# A minibinder against a DUF6431 domain-containing protein

The starting design was a four-helix minibinder of 64 residues, set against a DUF6431 domain-containing protein from a Peptococcaceae bacterium. Every structure and binding effect described here was computed, not measured.

Target: MIILREHVTVEKYIESFAAGCPESLKPTVCPSCGYEGKLHRHGRYLRKLFMVGGEFEIPIYRFKCPCCKKAVGLLPSFVCEGSQVGLSIHEEVLRKRSEGESLVKIENTLIVAGGPYSERTLWRWTRMWDIKLRIAAAGLWKYILTSMPHLTLLVGKLLPRDEWGHLFSAFKQLREKAGLLEHLSVAAAGGV

Starting binder: MSKSFIAAVKALLEDIVGREFSQEEAEKVGKVLMNAESREELRERLKEIGLSDEEIEKIMREYQ

Folding the sequences together gives this model.
């Protein structure tokens, strides 16, 4: 899969991609073989997406590498690969956890599209995101400090829920439209 | 498992447990963290890897 590097709202994405993937946003590098050049259009499919703002149906465009013949999908940055649950819902869970809420409490109180989400599901998400955080944290902090170079960081070993809390607090000051996990998703995918 | 995944798990475990982990330990624990389907399974498989009861409970507490 390739992650669209440009952050757009789900509503803007649906509007902008209604008639097809814009030519300027077509992938130019095959993630499987490294071929450099325009990949060929290879259909689309509709995907149900649950977000904090509601339920959506979005087009996912596919492309074929002319070199290795493998097909790849182009995902907007607000999508979680292999899931109908958008990153905004994951982010809300991580934020509540960082504020001290137990997974059982989150299960019982979280009212969002596609729910309810079981405590077991939330448990799997937190383990996954904590590992992903360790991969991406340095890049996320570098991005934040580029915009706010005087921000004082706490140094030392932090439990994951505390680091999430510091990141959410710092990132809120950036006033970005895209959420923390959308930025993490683009950073983790690596730009090619 | 990729080198970056193993390094991430190593850093995560050292923060949670408070002791140094080898790359081999981190790889084994990382697989269990990603694949365990219940808290009971997670606890059992961490014991099989060789973590102490105290270390296991630190991990379990983080994900209660």

The binder's Phe5, Ala8, Val9, Leu12 and Met34 covered a hydrophobic patch around the target's Ile131 and Ile135. Its Arg39, Leu42 and Tyr63 gathered around the target's Trp123. Throughout, residues numbered up to 64 are the binder's and higher numbers are the target's. Each variant was compared with its parent, the best design at that point.

## The C-terminus and the edges of the interface

The first variant had isoleucine in place of Glu62, which lay against Pro160, near Asp130, and formed a salt bridge with Arg161 and a backbone hydrogen bond with Arg97. After this swap, the target was predicted to be bound less well, so the parent stayed. No reliable pose emerged; the lost salt bridge or isoleucine's β-branching, awkward in a helix, may have contributed.

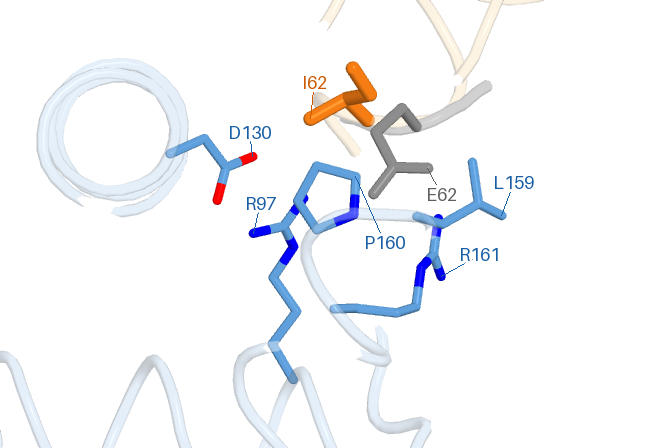
Isoleucine (orange) in place of Glu62 (gray), laid onto the parent's pose, with target Arg97, Pro160 and Arg161 in blue. Throughout, dashed lines are the polar contacts of just the one model drawn; only those that persist from model to model count as bonds in the text.

Next came alanine in place of Val32 and aspartate in place of Gln64, which had grazed Arg127 and Leu103 respectively. The computed effect on binding was favorable, and both were kept. Ala32 made no lasting contact, Asp64 brushed Trp123 and Arg161, and Leu33 settled against Ile131. An acid near Arg161 may have helped, but neither swap was tested alone.

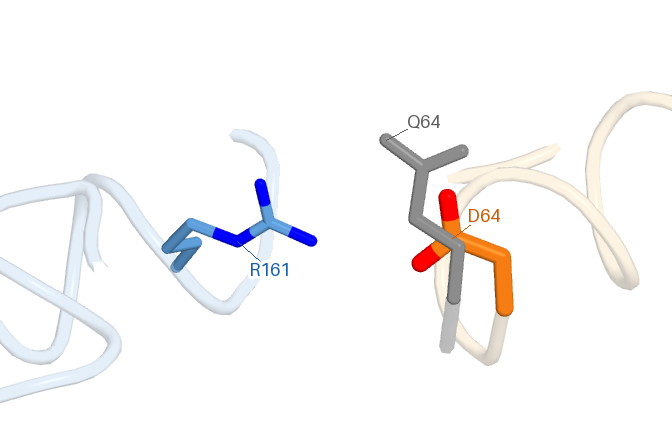
Aspartate in place of Gln64, with target Arg161.

On helix 1, alanine went in place of Asp15, a salt-bridge partner of Arg134. This favored binding in the model and was carried forward. Ala15 only skimmed the target loop from Lys157 to Leu159. Perhaps alanine's preference for helices outweighed the ion pair.

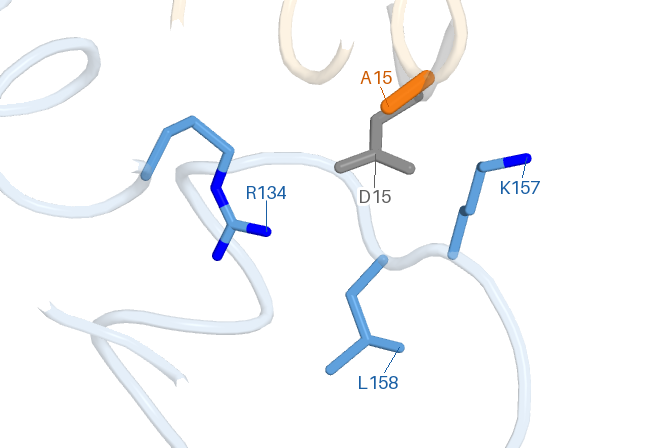
Alanine in place of Asp15, with target Arg134, Lys157 and Leu158.

On helix 2, glutamate was tried in place of Asn35, which had no persistent target contact. According to the model, affinity probably did not change, and the parent was retained. Glu35 found no steady partner either.

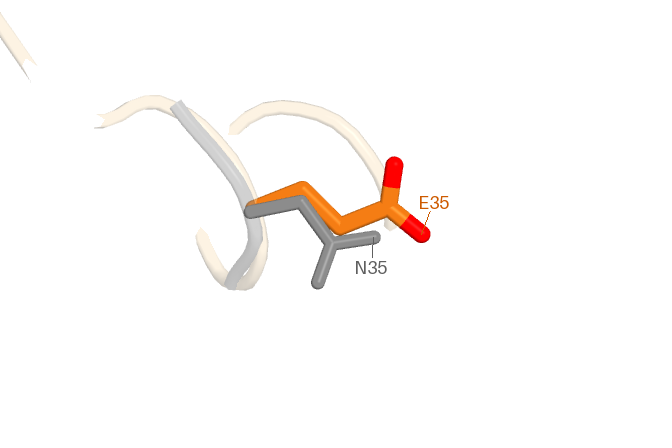
Glutamate in place of Asn35, with no target residue near enough to draw.

## Around the target's Trp123

One variant combined valine in place of Ala32, isoleucine in place of Glu62 and leucine in place of Tyr63. Ala32 had no regular partner, Glu62 met Arg97 and Pro160, and Tyr63 lay against Trp123, Arg127 and Asp130, hydrogen-bonding to the last. The variant was predicted to bind far worse and was dropped. Its pose was uncertain. Leucine lacks tyrosine's ring and hydroxyl, a plausible cost, although isoleucine at 62 had already been unfavorable alone.

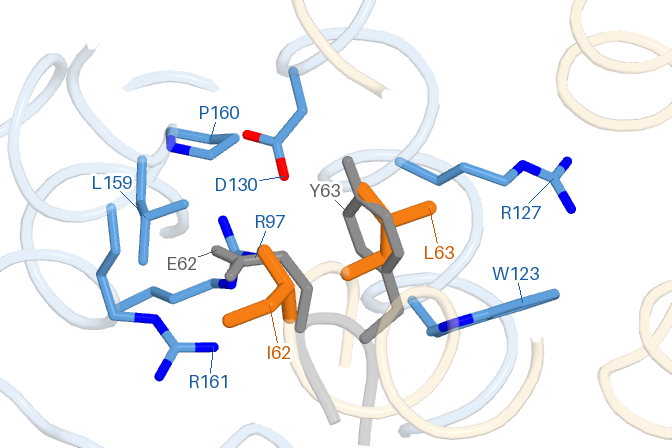
Leucine in place of Tyr63 and isoleucine in place of Glu62, with target Trp123, Arg127, Asp130 and Pro160.

Aspartate then went in place of Ser38, a loop residue at the fringe of Trp123. Predicted affinity decreased as a result, and serine stayed. Asp38 touched Arg120 and Trp123 only lightly, which did not explain the loss.

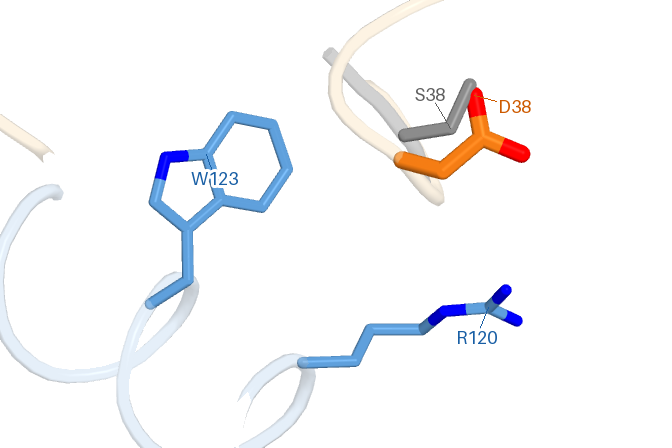
Aspartate in place of Ser38, with target Arg120 and Trp123.

## Arg134 and the isoleucine patch

Back on helix 1, serine was put in place of Ala11, which just reached Arg134. With this swap, the target was expected to be bound better, and the variant became the parent. Ser11 hydrogen-bonded to Arg134 through both hydroxyl and backbone, the likely source of the gain. Elsewhere, Arg97 gained a salt bridge with Glu62 and contact with Tyr63, which lost its backbone bond to Trp123.

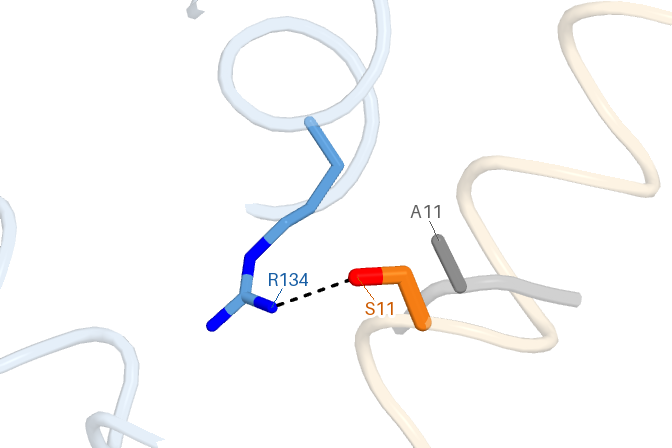
Serine in place of Ala11, with target Arg134.

The next variant carried isoleucine in place of Leu12 and tyrosines in place of Arg39 and Arg61. Leu12 had rested on Asp130 and Pro160, Arg39 had paired with Glu119 beside Trp123, and Arg61 had grazed Arg161. The modelled effect on binding was unfavorable, and none was kept. Ile12 additionally reached Ile131 and Arg134, Tyr39 hydrogen-bonded to Glu119, and Tyr61 stayed peripheral. The new contacts may not have offset the lost salt bridge and the packing lost by Leu33 and Glu62.

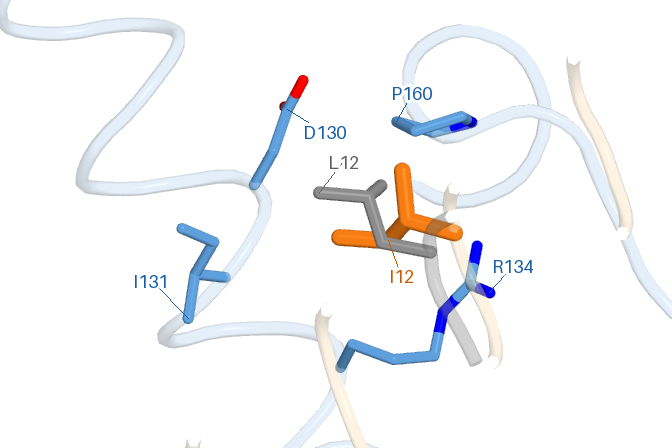
Isoleucine in place of Leu12, with target Asp130, Ile131, Arg134 and Pro160.

Another had methionine in place of Ala8, proline in place of Ala15 and phenylalanine in place of Leu42. Ala8 had sat against Arg134 and Ile135, Ala15 against Lys157, and Leu42 against Trp123. Together the swaps disfavored predicted binding and were discarded. Pro15 and Phe42 kept the same partners, but Met8 shifted onto Ile131, which Phe5 and Val9 no longer covered. Crowding by methionine or helix distortion by proline could have been responsible.

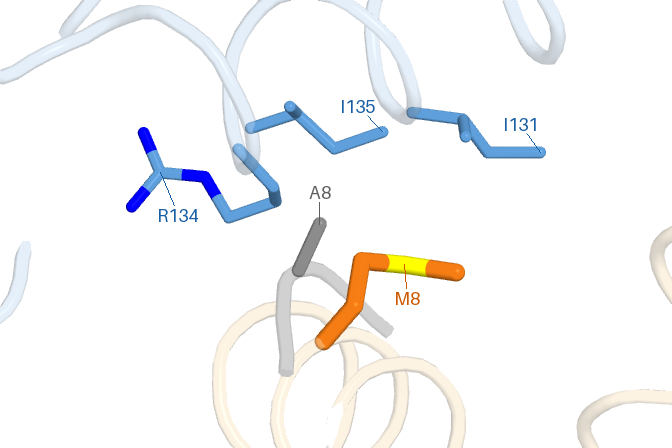
Methionine in place of Ala8, with target Ile131, Arg134 and Ile135.

Arginine in place of Leu33 was paired with proline in place of Ser38. Leu33 had leaned on Ile131 while its backbone bonded to Arg127; Ser38 had brushed Trp123. In the model, the pair probably lowered affinity sharply, so the parent stood. Arg33 kept the backbone bond and lay along Arg127, Pro38 made only glancing contacts, and Met34 came away from Met128 and Ile131. A positive charge beside Arg127 or a stiffened loop may have loosened the hydrophobic packing.

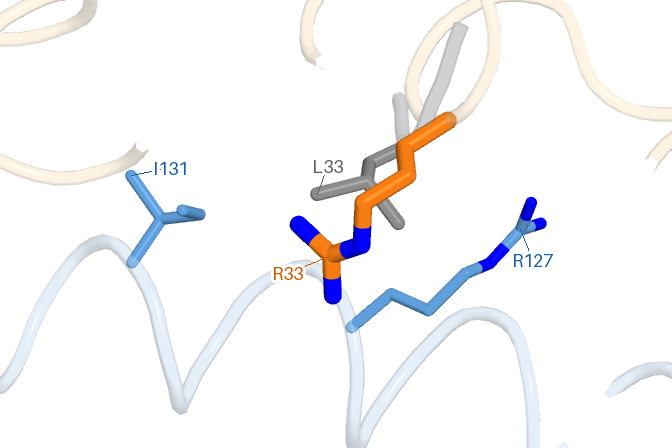
Arginine in place of Leu33, with target Arg127 and Ile131.

Then came leucine in place of Phe5, serine in place of Ala8 and alanine in place of Leu33. Phe5 and Leu33 had covered Ile131, while Ala8 met Arg134 and Ile135. This variant was computed to bind far worse and was set aside. Leu5 and Ser8 scarcely reached the target, Ala33 retained only the backbone bond, and Met34 again lost its packing. The isoleucine patch was probably left with too little nonpolar cover.

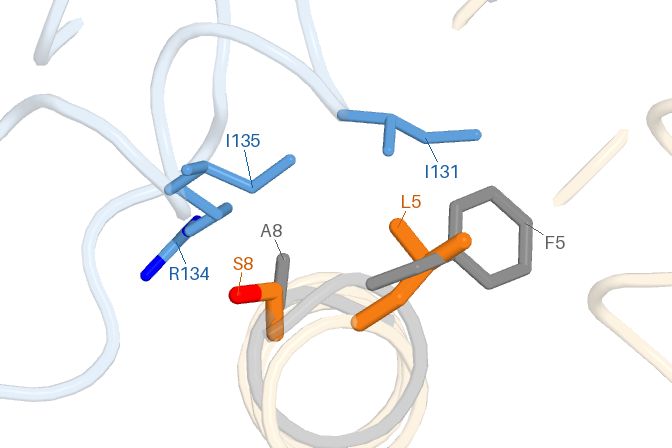
Serine in place of Ala8 and leucine in place of Phe5, with target Ile131, Arg134 and Ile135.

A further variant had glutamate in place of Ser4, arginine in place of Ala15 and alanine in place of Val29. Ser4 had skimmed Ile135, Ala15 had rested on Lys157, and Val29 had no stable target contact. Predicted affinity increased, and all three were carried forward. Glu4 lay on Ile135, while Ala29 remained uninvolved. Arg15 stretched along Gly156 and the like-charged Arg134, bonded to the Leu158 backbone and formed a salt bridge with Glu163. That reach may have outweighed the loss of Ser11's hydrogen bonds, though no swap was isolated.

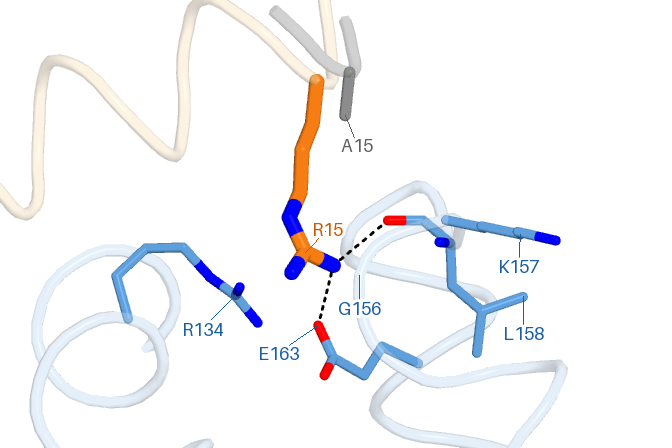
Arginine in place of Ala15, with target Arg134, Gly156, Leu158 and Glu163.

Tyrosine was next tried in place of Ala8, which sat against Ile135. Following this swap, the target was predicted to be bound far more weakly, and alanine stayed. There was no dependable pose to inspect, but the ring was probably too bulky for so close an approach.

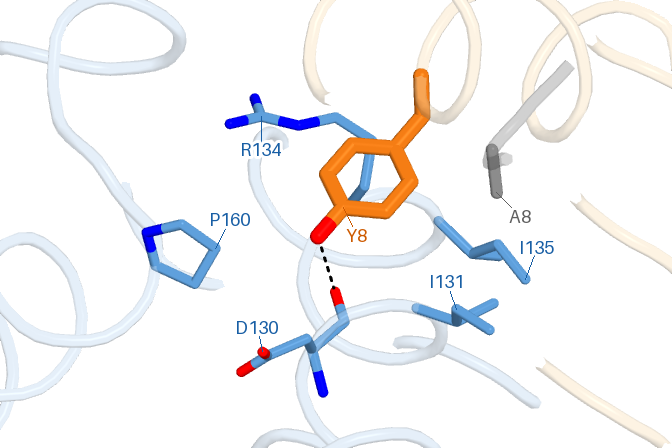
Tyrosine in place of Ala8, with target Ile131, Arg134 and Ile135.

Tyrosine also went in place of Leu33, which in this parent made just its backbone bond to Arg127. The computed effect on binding was essentially nil, and leucine remained. Tyr33 kept that bond, added one to the Arg127 backbone and lay against Arg127 and Ile131. There was apparently room for a ring, but the extra contacts brought no evident benefit.

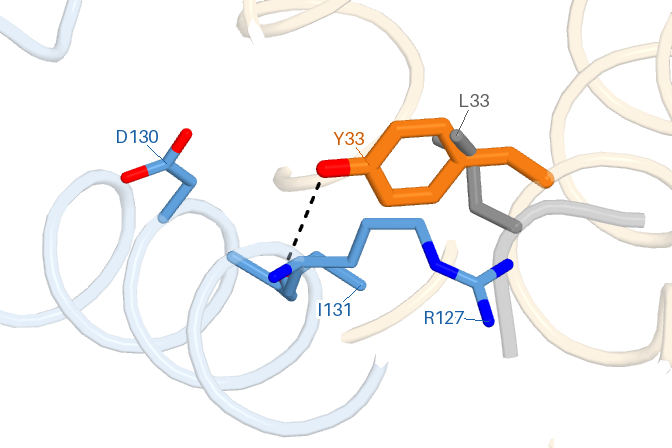
Tyrosine in place of Leu33, with target Arg127, Asp130 and Ile131.

## Either side of the target's Pro160

On helix 4, leucine was put in place of Glu62, which now rested on Pro160 and bonded through its backbone to Arg97 and Arg161. By the model's estimate, affinity was probably unaltered, and glutamate stayed. Leu62 preserved those contacts, none of which needs a carboxylate, though Ile16 left Pro160. The contrast with isoleucine could reflect leucine's better fit in helices, or a parent whose Glu62 no longer made a salt bridge.

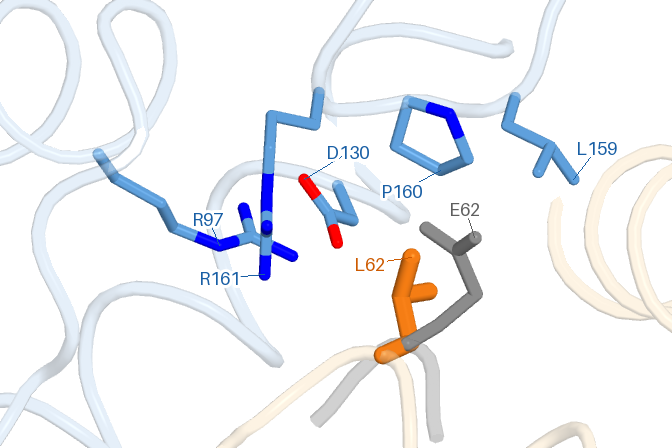
Leucine in place of Glu62, with target Arg97, Pro160 and Arg161.

Helix 1 then received glutamate in place of Phe5, alanine in place of Ser11 and aspartate in place of Arg15. Phe5 had covered Ile131, Ser11 had touched Arg134, and Arg15 had reached Leu158 and Glu163. The variant was expected to bind far worse and was not kept. Glu5 only grazed Ile135, Ala11 still met Arg134, and Asp15 formed a salt bridge with Arg134 but lacked arginine's other contacts. Losing both the aromatic ring and that long reach was the likely cause.

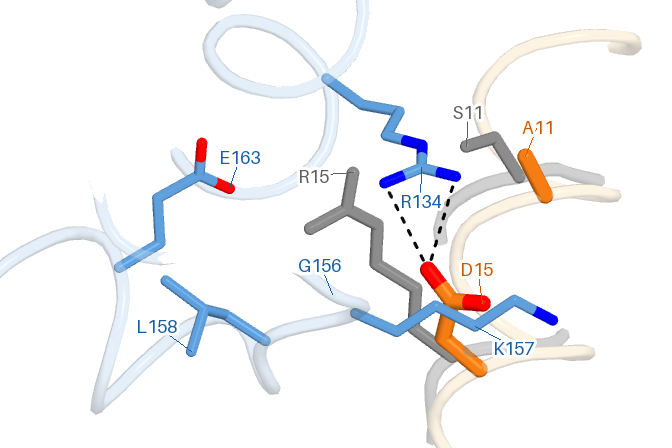
Aspartate in place of Arg15 and alanine in place of Ser11, with target Arg134, Leu158 and Glu163.

## The whole interface

The best design carried Glu4, Ser11, Arg15, Ala29, Ala32 and Asp64. It was predicted to bind far better than the start, with a confidently modelled interface.

Final binder: MSKEFIAAVKSLLERIVGREFSQEEAEKAGKALMNAESREELRERLKEIGLSDEEIEKIMREYD

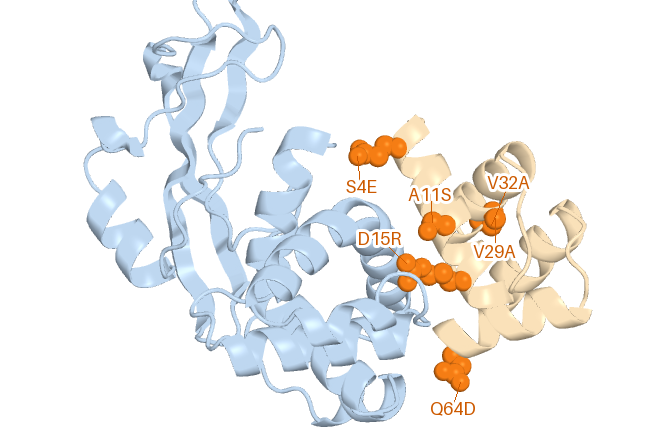
The final complex, with the target pale blue, the binder pale orange and the side chains that differ from the start as orange spheres.

The predictions favored nonpolar cover over the target's Ile131 and Ile135 from Phe5, Val9, Met34 and a small Ala8, with Leu12 and Ile16 against Pro160. Around Trp123 they favored keeping Leu42 and Tyr63, flanked by salt bridges from Glu37 to Arg120 and Arg39 to Glu119. At the rim, serine suited position 11, while Arg15 and Asp64, each introduced alongside other swaps, paired with Glu163 and Arg161. Positions 33 and 62 bonded through their backbones and tolerated tyrosine and leucine respectively.

Single swaps argued against tyrosine at 8, aspartate at 15 or 38, and isoleucine at 62. Combined swaps also suggested avoiding proline within helix 1, arginine or alanine at 33, and the loss of the aromatic rings at 5 and 63.